# Editing a minibinder against a plasmid maintenance system killer protein

The starting design was an 84-residue helical minibinder, set against a plasmid maintenance system killer protein from Bacteroidaceae. All structures and outcomes here were computed, and none was measured in an assay.

Target sequence: MEVVFEKEYLRAMYETGQCADKKHRYQPAIIRKYIQTINLMRKLHNVMGLCQYNSLRYEKLKGDKAGLSSVRVNDQYRIEFKEYTEDGETIATICNIVDLSNHYK

Starting binder: NAEEEAELNIDNPKVKARWRRMLPKLIVVFEKGKAAGRPLTEAGLAPYRREVGADEDDLNHARNVLAHASSFDEALRILRGQLQ

Predicted structure:
Amino acid sequence: MEVVFEKEYLRAMYETGQCADKKHRYQPAIIRKYIQTINLMRKLHNVMGLCQYNSLRYEKLKGDKAGLSSVRVNDQYRIEFKEYTEDGETIATICNIVDLSNHYK
Amino acid sequence: NAEEEAELNIDNPKVKARWRRMLPKLIVVFEKGKAAGRPLTEAGLAPYRREVGADEDDLNHARNVLAHASSFDEALRILRGQLQ
């Protein structure tokens, strides 16, 4: 499926393996898993394919984060994204990455 | 952690084998729920999940199917499509 990025630092981190945004400091291991996870997402046909991977814990978020979905990077971080469905599809085939968030805090 | 990284390989045969075992179980759960006129909810399907011995990973997938479907027919289309 297609993956796009809402913010430049998210795209640059995926493309370069480094985060130039001084407000977002991630350990190298977190950036590596972020890239690995996005590479897997790009190989899947749609968002329901994420369900195959138990460690991703794919879910649609509720409450204050309704309208976002998430997959796990580790115990502290998750990738949050918006889902879009292309014409002729019934399940989302486009993910717009909006945050690599510390979901514990 | 190394095990989690290995899981994230698109061609991992253990992931594929688990998937092929899980999907038929969930299809049975949703088919029985439909036939009995149960609510399209986790609680409505709970008896049938116990019958097939659903584990926590099976329950998580059922939850995602429920989040993406508004009817039993839609849920079964999703599950049957994933089995193909």

The binder's first helix lay along the target's Lys33, Gln36 and Leu40 and reached Ser55. Its second helix met the target's Cys51 to Asn54, its fourth ran past Met48, Cys51 and Tyr58, and its fifth touched Ile91. Each candidate carried edits to the binder and was compared with the current lead, initially this design.

## 1. Glu5Val + His68Glu

This pair was predicted to impair binding severely. Glu5 had rested against the target's Lys33 and Gln36, while His68 lay against Met48 and Lys60 and hydrogen-bonded to Tyr58. The candidate could not be placed reliably, so its new contacts were unknown.

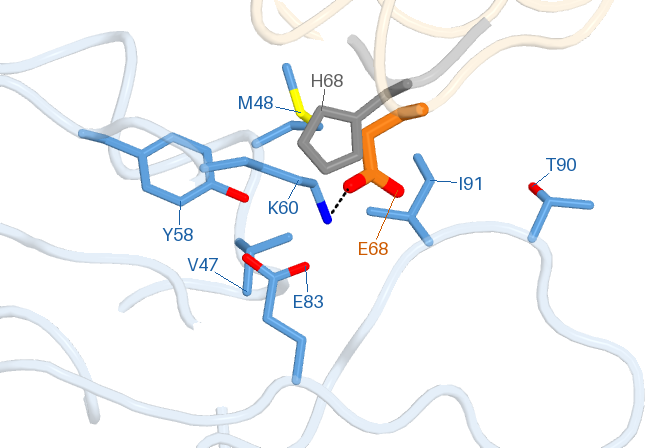
His68Glu near target Met48, Tyr58 and Lys60, with the old side chain gray, the new one orange and target residues blue. The close-ups each come from a single predicted structure, whose polar contacts are dashed; the text goes by what most predictions agree on, which may be fewer bonds.

## 2. Glu7Ile + Ile10Trp

Predicted binding was much weaker. Glu7 had hydrogen-bonded to the target's Asn54 backbone and Ser55, which an isoleucine side chain cannot do. Tryptophan also added bulk where Ile10 had met the target's Leu40, Lys43 and Leu44. No dependable model of the complex emerged.

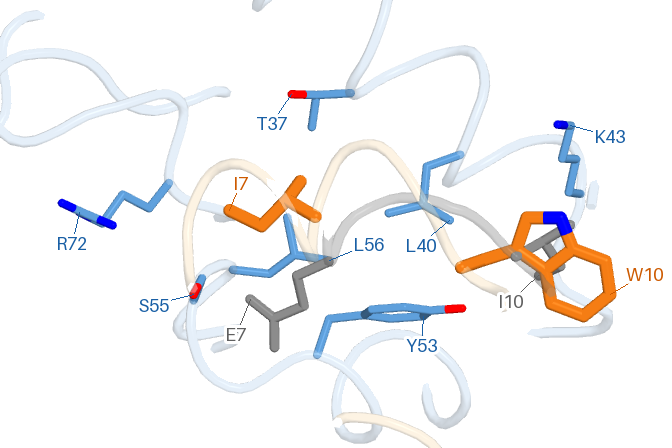
Glu7Ile and Ile10Trp beside target Leu40, Lys43 and Ser55.

## 3. Glu7Lys + Asn64Ser

This candidate was expected to be a weaker binder, and its position was uncertain. Lysine cannot accept hydrogen bonds as Glu7 did, and serine may be too short to reach the target's Tyr58 backbone as Asn64 had.

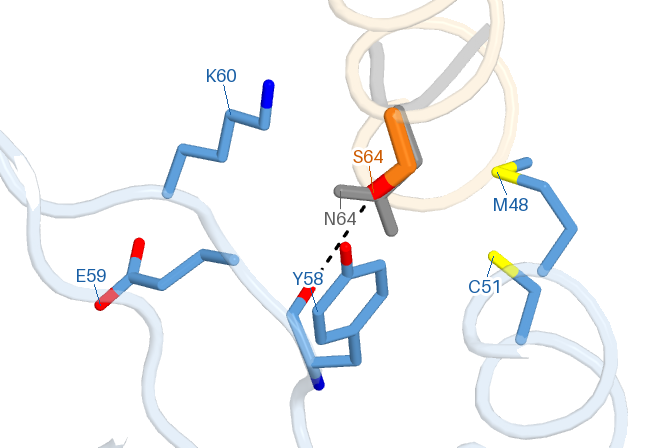
Asn64Ser with target Cys51 and Tyr58.

## 4. Leu8Phe + Asn9Leu

These edits were predicted to destabilize the complex. Leu8 had nestled among the target's Gln36, Leu40, Tyr53 and Leu56, while Asn9 only grazed Tyr53. A rigid ring may fit that hollow poorly, but no trustworthy placement was available to confirm it.

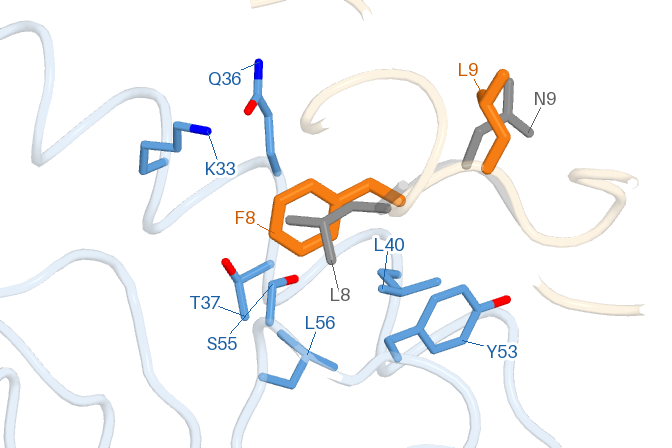
Leu8Phe and Asn9Leu by target Leu40, Tyr53 and Leu56.

## 5. Val15Tyr + Asn64Ser

The modelled interface deteriorated sharply, leaving the binding geometry unresolved. Compact Val15 had sat against the target's Gln52 and Tyr53, where tyrosine may lack room. Shortening Asn64 again put its bond to the target's Tyr58 at risk.

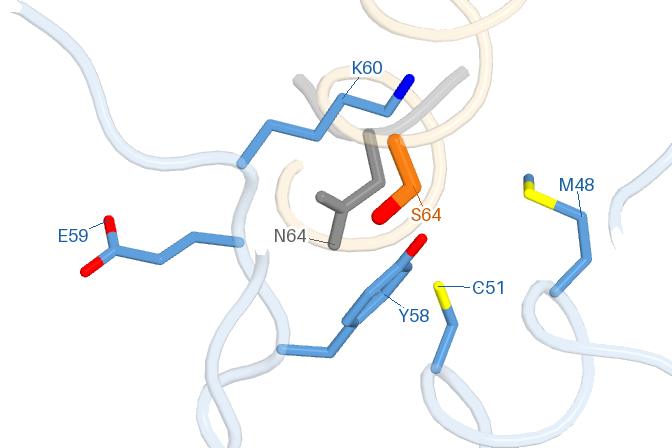
Asn64Ser alongside target Met48, Cys51 and Tyr58.

## 6. Glu4Phe + Leu8Asn

Predicted binding weakened. Phe4 leaned on the target's Gln36, giving up Glu4's salt bridges to Lys33 and Arg72. Asn8 hydrogen-bonded to the target's Ser55 but lost Gln36 and Leu56. The new bond probably could not repay the lost charge pairing and nonpolar contact.

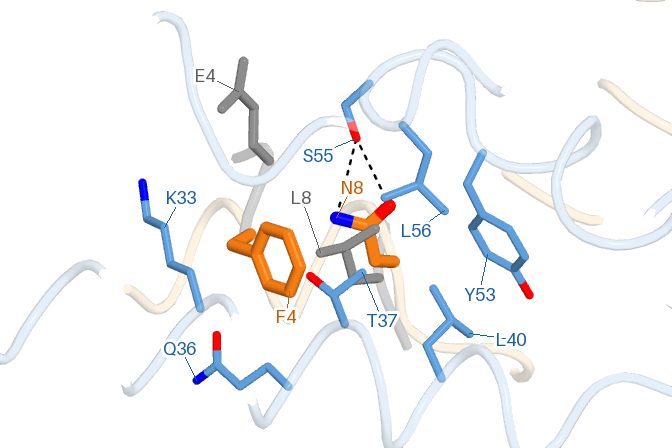
Glu4Phe and Leu8Asn near target Lys33, Gln36 and Ser55.

## 7. Val28Ala + His61Leu

This candidate was expected to be a much stronger binder, and it became the current lead. Position 28 stayed off the interface, and Leu61 touched the target's Cys51 as histidine had. Elsewhere, the binder's Arg18 gained a hydrogen bond to Asn54, and its Asn60 one to the Tyr58 backbone. Leucine plausibly suits the nonpolar cysteine better, though neither edit was tested alone.

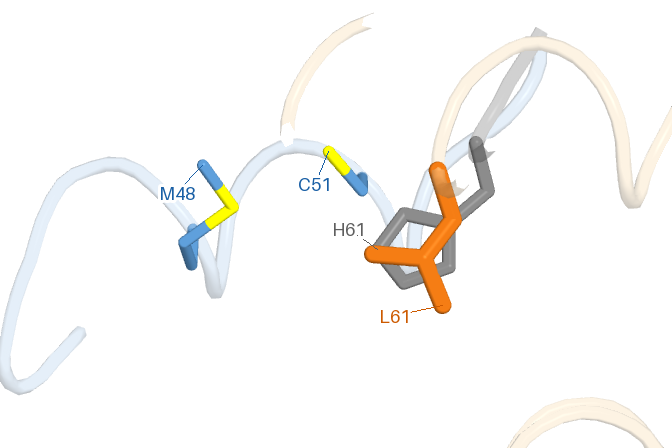
His61Leu facing target Met48 and Cys51.

## 8. Asn60Trp + Asn64Lys

The pair was predicted to destabilize the complex badly. Both asparagines had hydrogen-bonded to the target's Tyr58 backbone. Larger replacements may have disrupted that close approach, but their positions could not be established.

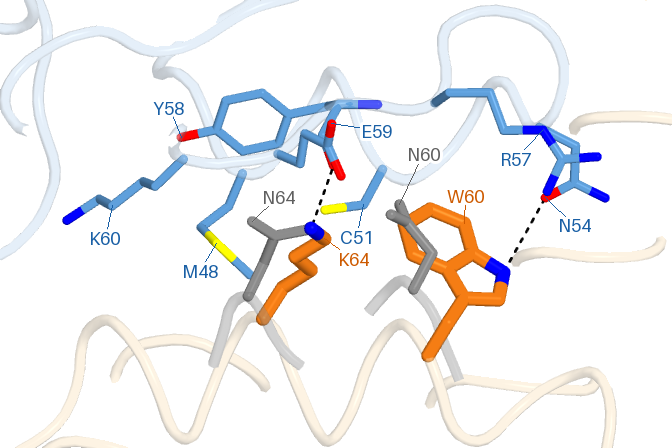
Asn60Trp and Asn64Lys around target Cys51 and Tyr58.

## 9. Glu4Pro + Asn60Phe

Predicted binding fell steeply, with no credible arrangement of the partners. Proline removed the charge that paired with the target's Arg72 and can distort a helix. Phenylalanine's ring could not replace Asn60's hydrogen bond to the target's Tyr58.

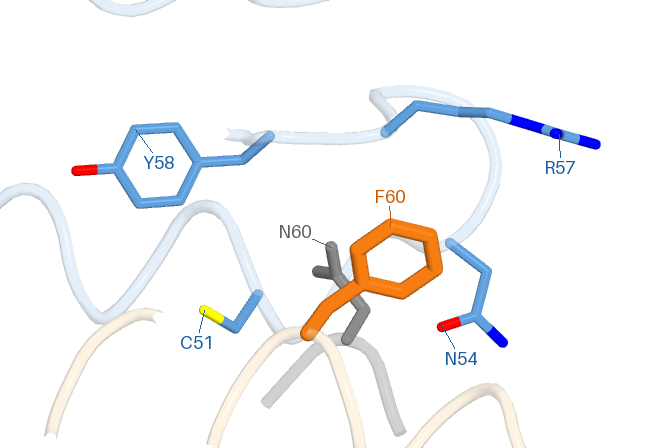
Asn60Phe next to target Arg57 and Tyr58.

## 10. Val15Tyr + Asp57His

The modelled interface deteriorated. Tyr15 failed to hold valine's contacts with the target's Gln52 and Tyr53. His57 still touched the target's Asn54 but lost aspartate's hydrogen bond, and the binder's Arg18 lost its bond to Asn54 too. Either loosened patch could explain the result.

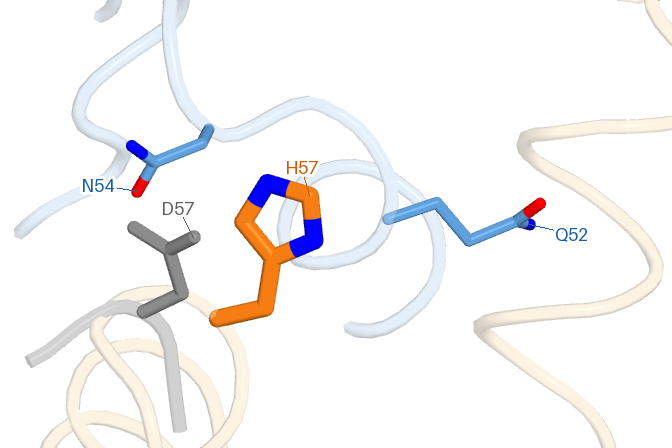
Asp57His with target Gln52 and Asn54.

## 11. Glu7Asp + Ala67Val

These edits were predicted to impair binding. Asp7 kept the bonds to the target's Ser55 but no longer reached Tyr53 or the Asn54 backbone, suggesting that length matters as well as charge. Val67 made fuller contact with the target's Lys60, while the binder's His68 lost a hydrogen bond to Glu83.

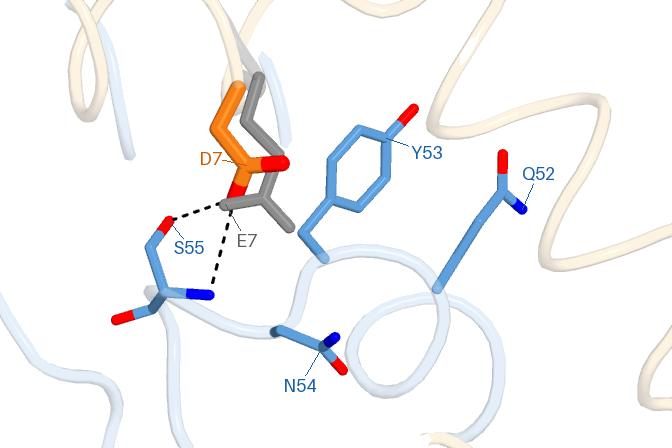
Glu7Asp against target Tyr53, Asn54 and Ser55.

## 12. Leu8Met + Glu74Ile

Predicted binding was stronger, and both edits were carried forward. Met8 kept the target's Leu40 and Leu56 and reached Thr37, while leaving Lys33, Gln36 and Tyr53. Its flexible, nonpolar chain may settle better there. Ile74 only brushed the target's Thr90, which Glu74 had contacted and the binder's Arg77 now met. The credit could not be divided between the edits.

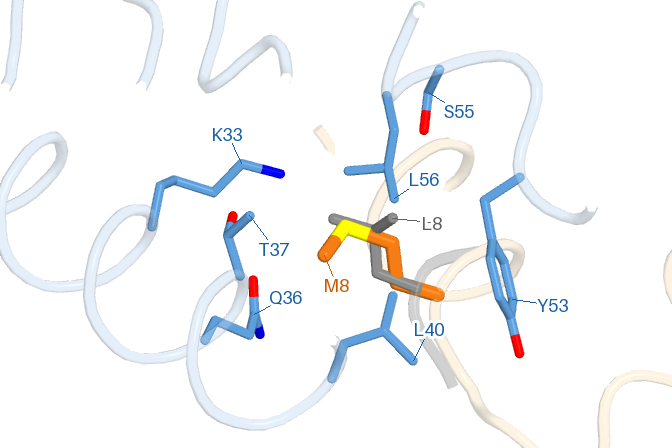
Leu8Met among target Thr37, Leu40 and Leu56.

## 13. Val15Met + Arg18Ile

This candidate was expected to be a far weaker binder. Met15 lost the target's Tyr53 and scarcely reached Gln52. Ile18 fell out of regular contact, forfeiting arginine's hydrogen bonds to the target's Gln52 backbone and Asn54. That stretch seems to need a long hydrogen-bond donor.

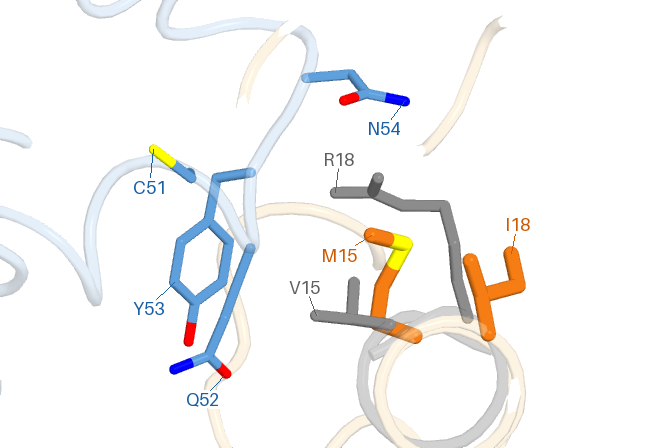
Val15Met and Arg18Ile opposite target Gln52, Tyr53 and Asn54.

## 14. Asn60His + Gln82Met

The pair was predicted to destabilize the complex. His60 kept the bond to the target's Tyr58 backbone and added contact with Cys51 and Tyr58. Met82 stayed against the target's Met48 but lost glutamine's hydrogen bond to Asn46, which may have outweighed the extra packing.

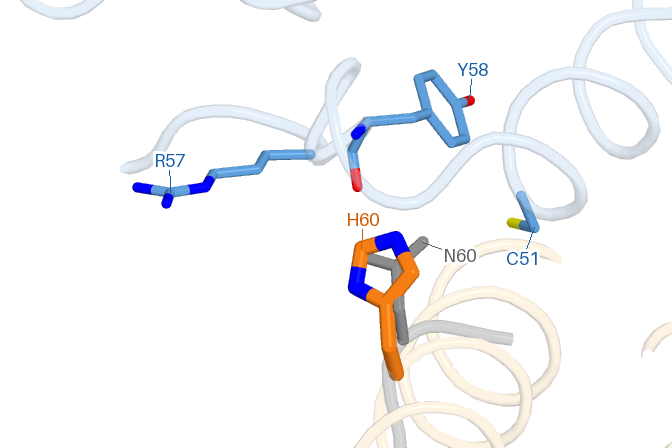
Asn60His beside target Cys51 and Tyr58.

## 15. Ile10Gln + Arg49Leu

The modelled interface improved, making this the current lead. Gln10 touched the target's Lys43 just as Ile10 had, and position 49 remained away from the target. The binder's Leu61 gained contact with Met48, but the contacts offered little explanation otherwise.

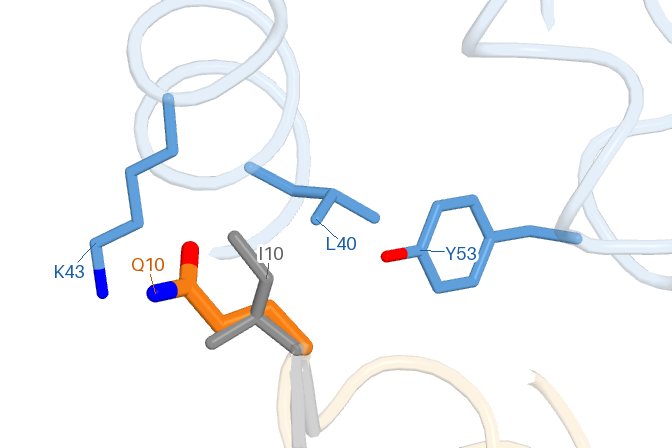
Ile10Gln near target Leu40 and Lys43.

## 16. Leu61Phe + Ile78Phe

These edits were predicted to impair binding greatly. Phe61 retained the target's Met48 and Cys51. Phe78 kept Met48 and Ile91 but lost Thr90, and the binder's His68 lost Ile91. The rings may have been too bulky for this snug surface.

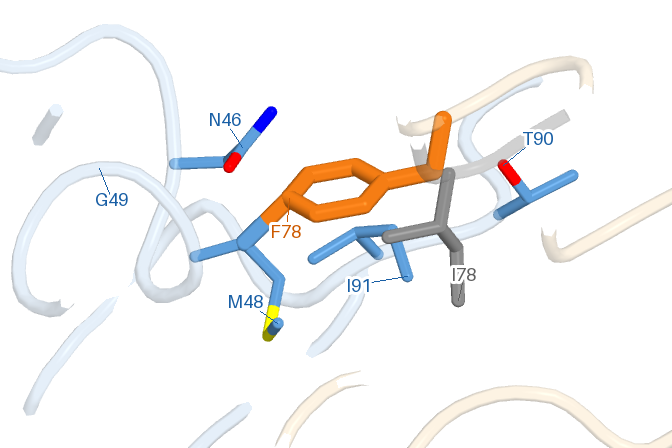
Ile78Phe with target Met48, Thr90 and Ile91.

## 17. Glu4Gln + Ile78Trp

Predicted binding was far weaker. Neutral Gln4 stayed against the target's Ser55 but lost the Arg72 salt bridge. Trp78 lost the target's Thr90, as did the binder's Arg77, and Gln82's bond to Asn46 disappeared. Both the missing charge and crowding were plausible causes.

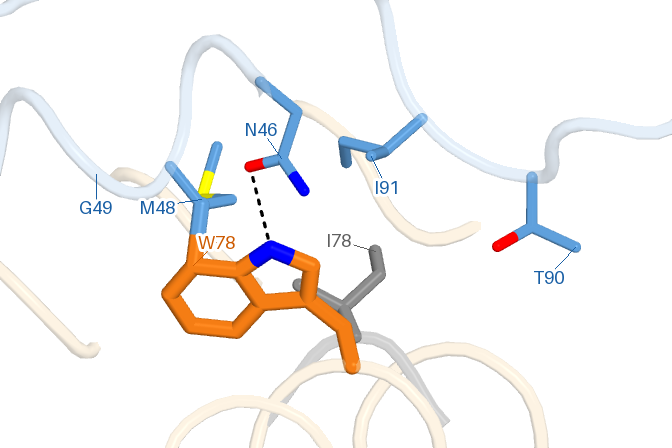
Ile78Trp by target Asn46, Met48 and Thr90.

## What this target wants

Candidate 15 was the best overall, carrying Leu8Met + Ile10Gln + Val28Ala + Arg49Leu + His61Leu + Glu74Ile. It was expected to be a much stronger binder than the starting design, and its interface was modelled with confidence.

Final binder: NAEEEAEMNQDNPKVKARWRRMLPKLIAVFEKGKAAGRPLTEAGLAPYLREVGADEDDLNLARNVLAHASSFDIALRILRGQLQ

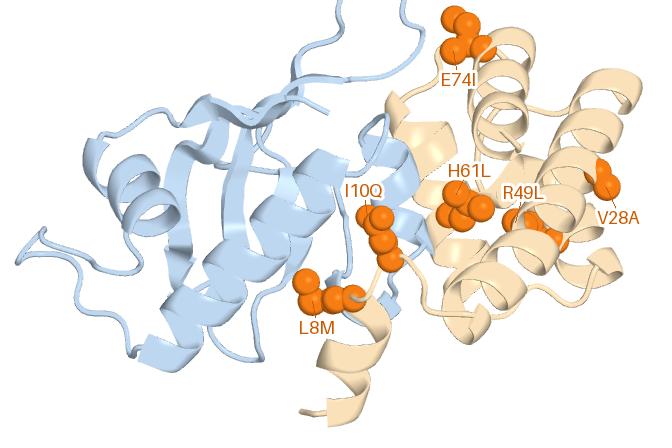
The final complex, with the target pale blue, the binder pale orange and side chains that differ from the start as orange spheres.

Because edits came in pairs, each preference is an inference. The predictions favored moderately sized nonpolar side chains on the binder: Met8 against the target's Leu40 and Leu56, Val15 against Gln52 and Tyr53, Leu61 against Met48 and Cys51, and Ile78 against Met48, Thr90 and Ile91.

They also favored polar groups with the right reach. The binder's Glu4 paired with the target's Arg72, Glu7 with Asn54 and Ser55, and Arg18 and Asp57 with Asn54. Farther along, the binder's Asn64 and His68 bonded to the target's Tyr58, and Gln82 to Asn46.

The predictions argued against aromatic rings at binder positions 8, 15, 60 and 78, removing the charge at 4, shortening or replacing Glu7, and trading hydrogen bonds for extra bulk.